# Reshaping a minibinder for a Rhodococcus PhoU domain protein

An arginine stood out on one helix of the target, a PhoU domain-containing protein from Rhodococcus. It offered a positive charge in a site made largely of hydrophobic side chains, glycines and acidic residues.

Target sequence: MDLQEIANEVDKAGDQLIRFGMKLLDEGRRLESIANDIRYERLHPTTLGGTINDVRSLARDAECEIDDAASIIARVPYGDVSYG

Starting binder sequence: MDELRAAVDILLDAAAEKFGVTDDEAMPESRPEGLQAAIDRFDALRSSGMSRSEAFASLSPSDQADYLRAVGSLVSRKLNRIADDLERLA

Predicted structure:
Amino acid sequence: MDLQEIANEVDKAGDQLIRFGMKLLDEGRRLESIANDIRYERLHPTTLGGTINDVRSLARDAECEIDDAASIIARVPYGDVSYG
Amino acid sequence: MDELRAAVDILLDAAAEKFGVTDDEAMPESRPEGLQAAIDRFDALRSSGMSRSEAFASLSPSDQADYLRAVGSLVSRKLNRIADDLERLA
């Protein structure tokens, strides 16, 4: 793997982790709002279908997207970045 | 590597703040032996006083990858538990 390929792979891993972290923050904020609405009986439970689907999708992505980034990190050759 | 470290900070902050993935809730059953060793090394660094960012940066690349996979598994389990709870309401 040459230096350009290594740089591109590290950029890919970083972007995947940042994007997923942003999804977690956004969904977490939404869930906090929904939890409060449930706690104070302001939300009709039958309107939760979209949220449930989003949470399930994010759960599936948590392993897949992070595993992709982890695989890239494991392949970065700290001692092999320079060659003839 | 600085950009990767920043990305990991964002991910770990989100996981900790919104879903309770913290040092105190380390899950021993996430993945087979290799992942648990990385979790144990991370936890030891945290117990010594390091921040999450410092502890992660101190791991070898292999341990960094294993720790991230453990985090992903834990986040996935917590999200599915939340979805299950919401389904009971619906």

The 90-residue binder met this site with its first and fourth helices, and its Asn80, Asp84 and Glu87 gathered around that arginine, target Arg56. All structures and effects described here were computed, so they are plausible predictions that no experiment has checked.

Every mutation was made in the binder. Each mutant was built from, and compared with, the best design so far, called the parent.

## Arg5 to Lys and Pro61 to Arg

Predicted affinity was essentially unchanged, and the starting design remained the parent. Position 5, on the first helix, had no lasting contact with either side chain. On the fourth helix, Arg61 kept the proline's contact with target Tyr78 and also reached Val76, with no evident benefit to the pair.

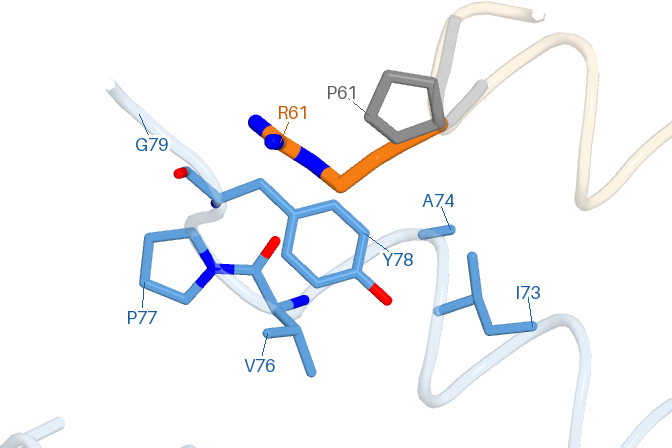
Pro61 to Arg, with the old side chain in gray, the new one in orange, and target residues including Val76 and Tyr78 in blue. Dashes in these pictures mark polar contacts in a single prediction; the description keeps to bonds found in a majority of the models.

## Ala7 to Gly and Ser73 to Arg

This mutant was predicted to bind better and became the parent. Ala7 had rested against target Gly14 and Ile18, which glycine only grazed, but binder residues 1, 3 and 4 gained contacts with target Asp11 or Gly14. Removing a methyl group may have let the first helix settle closer. Arg73, on the fourth helix, found no steady partner, though neither mutation was tested alone.

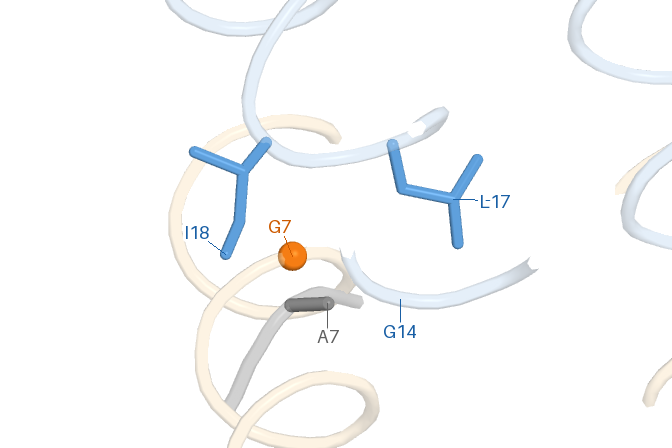
Ala7 to Gly, beside target Gly14, Leu17 and Ile18.

## Glu3 to Arg and Pro61 to Arg

The modelled interface improved, and both mutations were carried forward. Glu3 had held a negative charge near target Asp11, whereas arginine formed a salt bridge with target Asp15. Arg61 hydrogen-bonded to the target's loop backbone at Val76, Tyr78 and Gly79. Since Arg61 had earlier appeared in a neutral mutant, the charge reversal seemed the likelier cause, but the backgrounds differed.

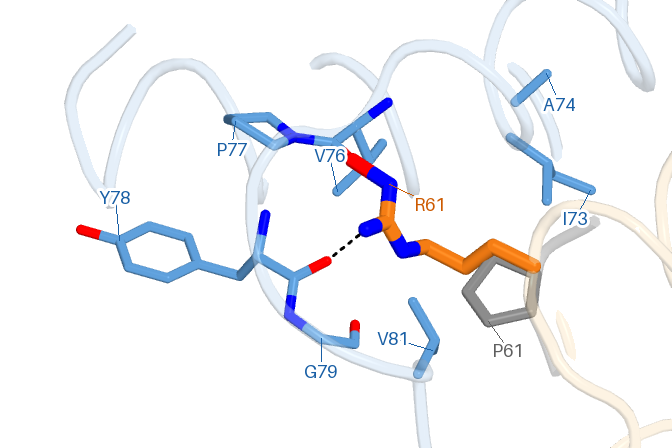
Pro61 to Arg, near target Ile73, Val76, Tyr78 and Gly79.

## Ser60 to Leu and Arg69 to Glu

Predicted affinity decreased, so the parent was kept. Arg69, on the fourth helix, had made a salt bridge with target Asp67 and a hydrogen bond with Ser71. Glutamate lost both and set one acid beside another, probably the main cost. In the binder's loop, Leu60 gave up only a faint contact with target Asp80.

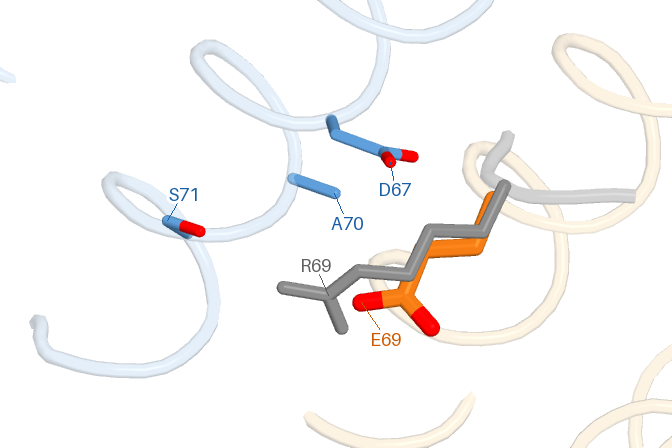
Arg69 to Glu, with target Asp67, Ala70 and Ser71.

## Met1 to Ser, Glu17 to Arg, Phe19 to Tyr and Leu89 to Tyr

The predicted effect was positive, and all four entered the parent. Ser1 hydrogen-bonded to target Asp11 and lay against Val10. On the first helix, Tyr19 stayed against target Leu24 and added hydrogen bonds to the backbone of Leu24 and Gly28, while Arg17 merely brushed target Leu25. At the end of the fourth helix, the larger Tyr89 reached beyond target Ile38 to Pro45 and Leu48. Any of these may have contributed.

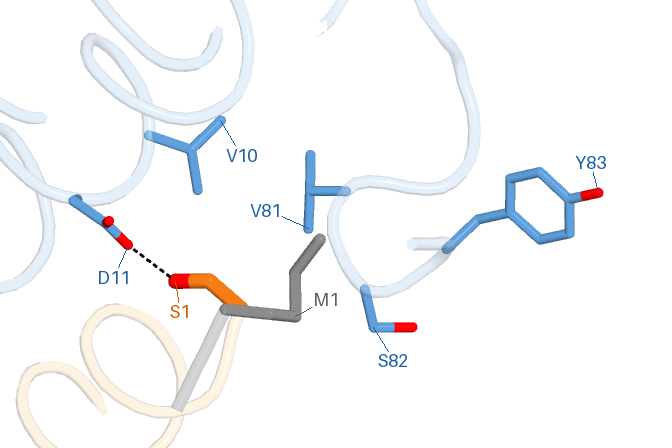
Met1 to Ser, near target Val10, Asp11, Val81 and Ser82.

## Arg3 to Glu, Arg61 to Pro, Arg73 to Ser and Tyr89 to Leu

With these starting residues restored, the modelled interface deteriorated, and the parent stood. Glu3 faced the like charges of target Asp11 and Asp15, and Pro61 lost the hydrogen bond to target Val76. Ser73 scarcely reached target Glu63, and Leu89 let go of target Pro45 and Leu48. This supported the earlier mutations as a group.

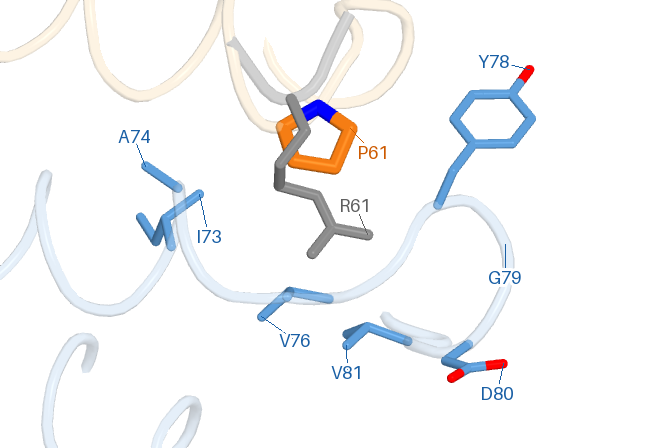
Arg61 to Pro, beside target Ile73, Val76, Tyr78 and Val81.

## Ser1 to Gly, Leu68 to Gln, Gly72 to Ala and Ile82 to Lys

Predicted affinity fell sharply, and the mutant was dropped. On the fourth helix, Leu68 had nestled against target Leu17 and Ala70, and Ile82 against target Leu31. Their polar replacements hardly engaged these hydrophobic patches, a plausible cause. Gly1 still bonded to target Asp11 through its backbone, and Ala72 met target Ile66.

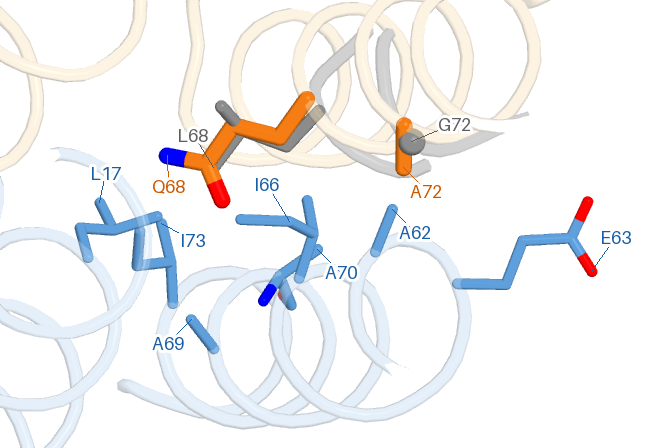
Leu68 to Gln and Gly72 to Ala, with target Leu17, Ile66 and Ala70.

## Leu11 to Trp, Ser76 to Asp, Leu79 to Gln and Ala83 to Gly

This combination was predicted to bind far worse and was discarded. It could not be placed reliably on the target, leaving only the old contacts as clues. Tryptophan may have been too bulky where Leu11 met target Ile66, and Asp76 would have approached the acidic target Glu63. Gln79 and Gly83 probably weakened hydrophobic packing around target Val55.

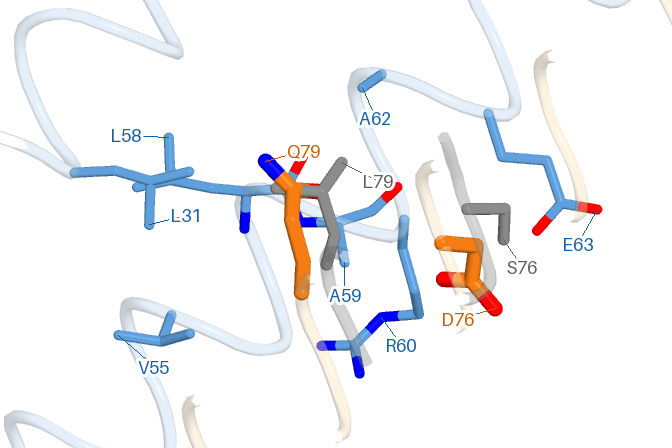
Leu79 to Gln and Ser76 to Asp, with target Val55, Leu58, Ala59 and Glu63.

## Lys18 to Arg, Tyr19 to Lys, Leu68 to Ile and Ala83 to Ser

The predicted effect was strongly negative, and nothing was retained. On the first helix, Arg18 lost the salt bridge to target Glu32 despite keeping its charge, and Lys19 lost the tyrosine's hold on target Leu24 and Gly28. These looked the likelier problems, since Ile68 still met target Leu17 and Ala70, and Ser83 gained hydrogen bonds. However, binder Asn80 also lost its bond to target Arg56.

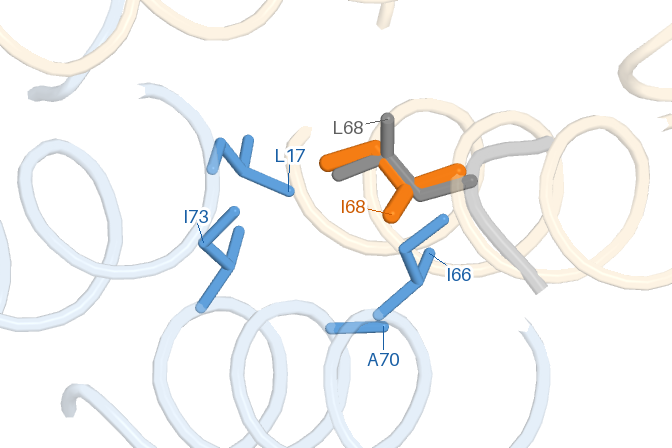
Leu68 to Ile, among target Leu17, Ile66, Ala70 and Ile73.

## Ala6 to Lys and Ile10 to Val

The modelled interface deteriorated, leaving the parent in place. On the first helix, Lys6 touched target Ile18 as alanine had. The shorter Val10 kept target Gly21 and Met22 but no longer reached Ile18, suggesting that isoleucine's extra carbon was useful.

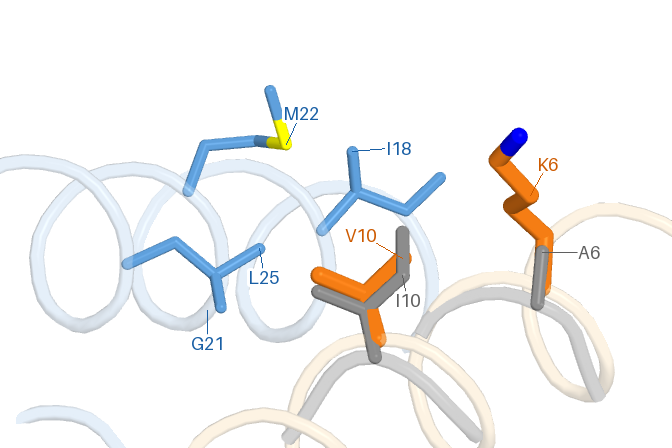
Ile10 to Val and Ala6 to Lys, facing target Ile18, Gly21 and Met22.

## Arg3 to Trp, Ala14 to Lys, Ser76 to Arg and Leu86 to Glu

A large decrease in predicted affinity ruled this mutant out. No dependable binding arrangement emerged, so explanations were tentative. Trp3 could not form the salt bridge to target Asp15, and Glu86 put a charge where leucine had met target Ile52. Long side chains at binder positions 14 and 76 may have crowded target Leu24 and Ala59, respectively.

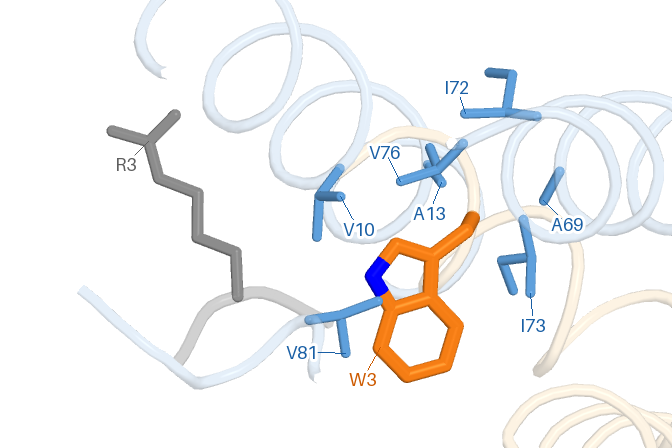
Arg3 to Trp, overlaid on the parent's pose, with target Val10, Ala13, Ile73 and Val81.

## Ala16 to Glu and Leu59 to Met

The predicted effect was neutral, and neither mutation was adopted. Position 16, on the first helix, stayed clear of the target, and Met59, in a loop, only skimmed target Asp80. The salt bridge to target Asp67 passed from binder Arg69 to Arg73, perhaps an even trade.

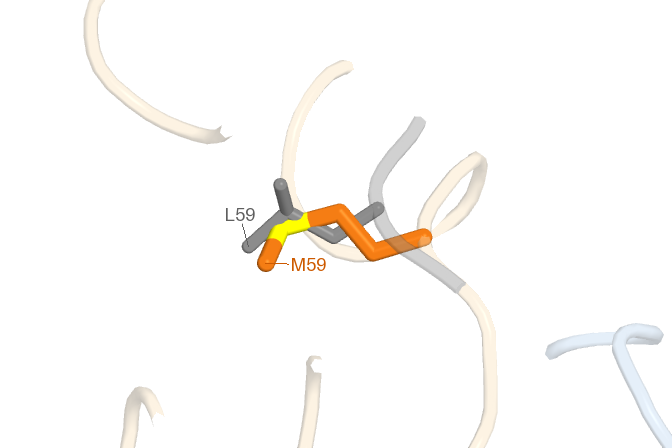
Leu59 to Met, with no target residue near enough to draw.

## Leu4 to Thr, Ala14 to Val, Asp84 to Ser and Leu86 to Met

Predicted to bind worse, this mutant was set aside. Thr4 exchanged packing against target Val10, Gly14 and Val81 for a hydrogen bond to the Val10 backbone. Ser84 reduced the salt bridge with target Arg56 to a hydrogen bond. Val14 kept alanine's partners and Met86 spread onto target Leu31, Thr51 and Val55, apparently without making up the difference.

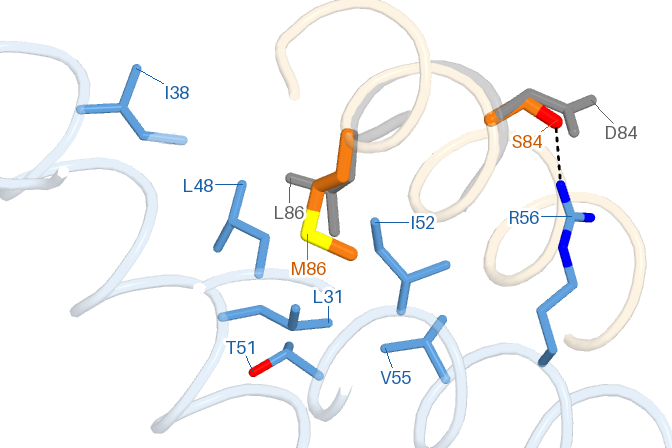
Leu86 to Met and Asp84 to Ser, near target Leu31, Ile52, Val55 and Arg56.

## Lys18 to Gln, Arg61 to Ser, Leu68 to Met and Asn80 to Thr

Predicted affinity decreased, and the parent stayed. Gln18 swapped the salt bridge with target Glu32 for a bond to the backbone of Arg29. Ser61 and Thr80 lost the hydrogen bonds to target Val76 and Arg56, respectively, and Met68 shifted from target Ala70 to Ile66. The cost may have been spread over several weakened polar contacts.

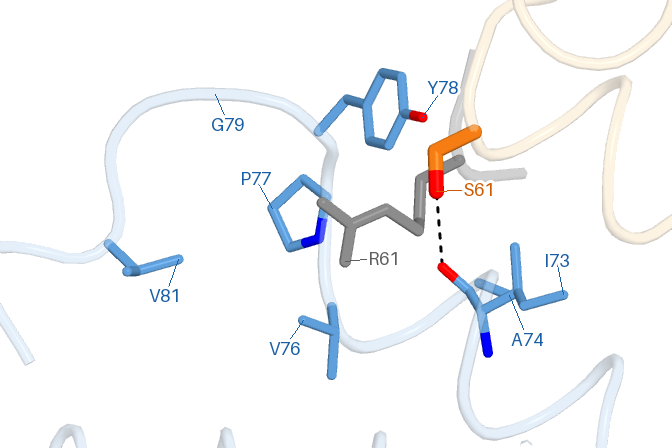
Arg61 to Ser, beside target Ile73, Ala74, Val76 and Pro77.

## Tyr19 to Gln and Ala83 to Met

The modelled interface deteriorated greatly, and the pair was rejected. Gln19 held no steady contact, and neighboring Lys18 lost its salt bridge to target Glu32. Met83 added target Ile52 to alanine's partners, Val55 and Arg56, but its bulk may have disturbed the fit. Either mutation could have been responsible.

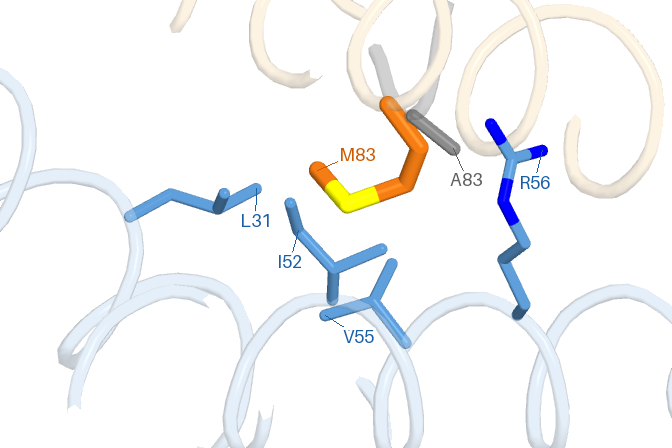
Ala83 to Met, with target Leu31, Ile52, Val55 and Arg56.

## Gly7 to Asn, Lys18 to Arg, Arg61 to His and Ala83 to Tyr

This mutant was predicted to bind much worse and went no further. Its position on the target was too uncertain to read contacts from. Gly7 had faced target Gly14 and Ala83 had sat against target Val55 and Arg56, so larger residues may have pushed the helices apart. The other mutations put bonds to target Glu32 and Val76 at risk.

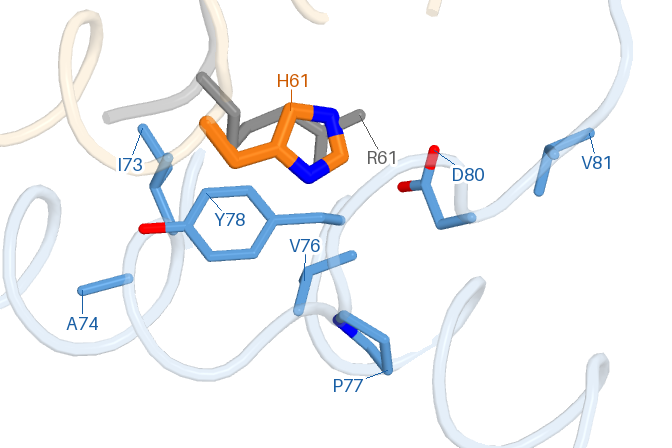
Arg61 to His, near target Ile73, Val76, Tyr78 and Asp80.

## Ser76 to Ala and Ile82 to Met

Predicted affinity held about level, so the parent was retained. Ala76 lost the hydrogen bond to the backbone of target Ala59 but still lay against Ala59 and Glu63, suggesting that small size mattered more than the hydroxyl. Met82 preserved the hydrophobic contact with target Leu31.

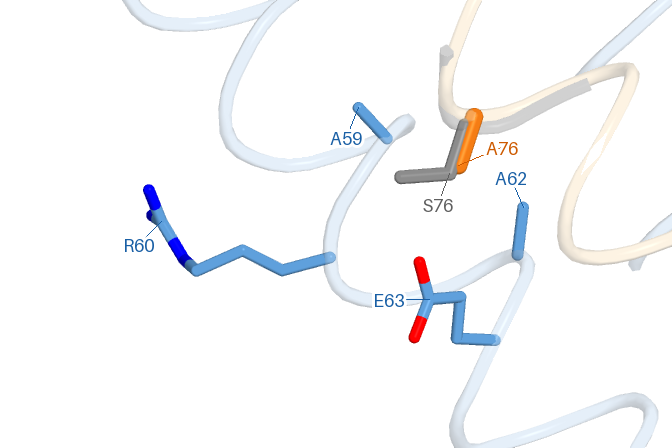
Ser76 to Ala, facing target Ala59, Arg60, Ala62 and Glu63.

## Val8 to Ile, Lys18 to Glu, Ala65 to Met and Leu68 to Ala

The predicted effect was large and negative, and the parent was unchanged. Glu18 turned attraction to target Glu32 into likely repulsion, and Ala68 no longer reached target Leu17 and Ala70. Met65 moved from target Ala74 toward Ala69, while Ile8 made only glancing contact with target Leu17, as valine had. Positions 18 and 68 were the likeliest causes.

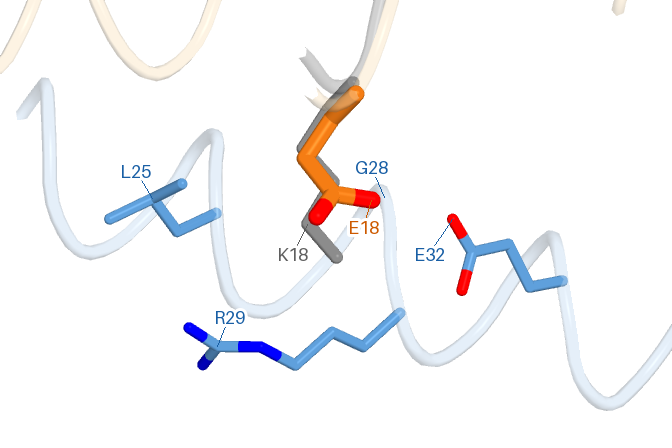
Lys18 to Glu, with target Leu25, Gly28, Arg29 and Glu32.

## The resulting design

The best design came from the fifth mutant and was predicted to bind far better than the start. It carried Met1 to Ser, Glu3 to Arg, Ala7 to Gly, Glu17 to Arg, Phe19 to Tyr, Pro61 to Arg, Ser73 to Arg and Leu89 to Tyr.

Final sequence: SDRLRAGVDILLDAAARKYGVTDDEAMPESRPEGLQAAIDRFDALRSSGMSRSEAFASLSRSDQADYLRAVGRLVSRKLNRIADDLERYA

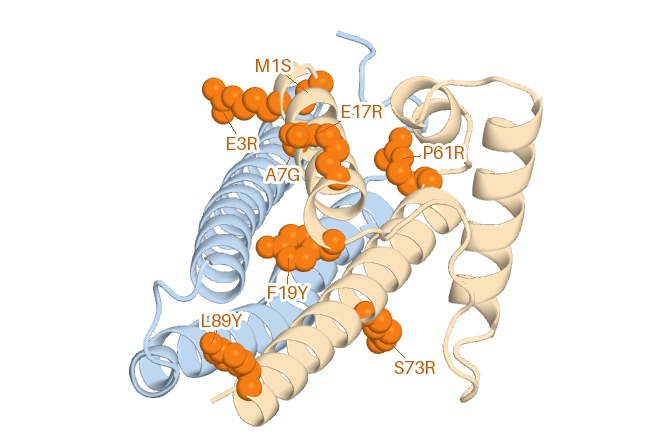
The final complex, with the target in pale blue, the binder in pale orange, and side chains that differ from the start as orange spheres.

## What this target wants from a binder

Because mutations always came in groups, the preference at each position is an inference. The predictions favored complementary charges: binder Arg3, Lys18 and Arg69 against target Asp15, Glu32 and Asp67, respectively, and binder Asp84 and Glu87, supported by Asn80, around target Arg56.

They also favored hydrophobic side chains along both binder helices, notably Leu4, Ile10, Leu11, Leu68, Leu79 and Leu86, with isoleucine or methionine at 82. At the edges, the preferred design used tyrosines at 19 and 89 and a long arginine at 61 to reach the target's loop. Where the helices ran close, small binder residues fared best: glycine at 7, alanine at 14 and 83, and serine or alanine at 76.

The predictions argued against acids at binder positions 3, 18 and 69, polar residues on the hydrophobic patches, loss of the aromatic ring at 19, and added bulk where the helices met closely.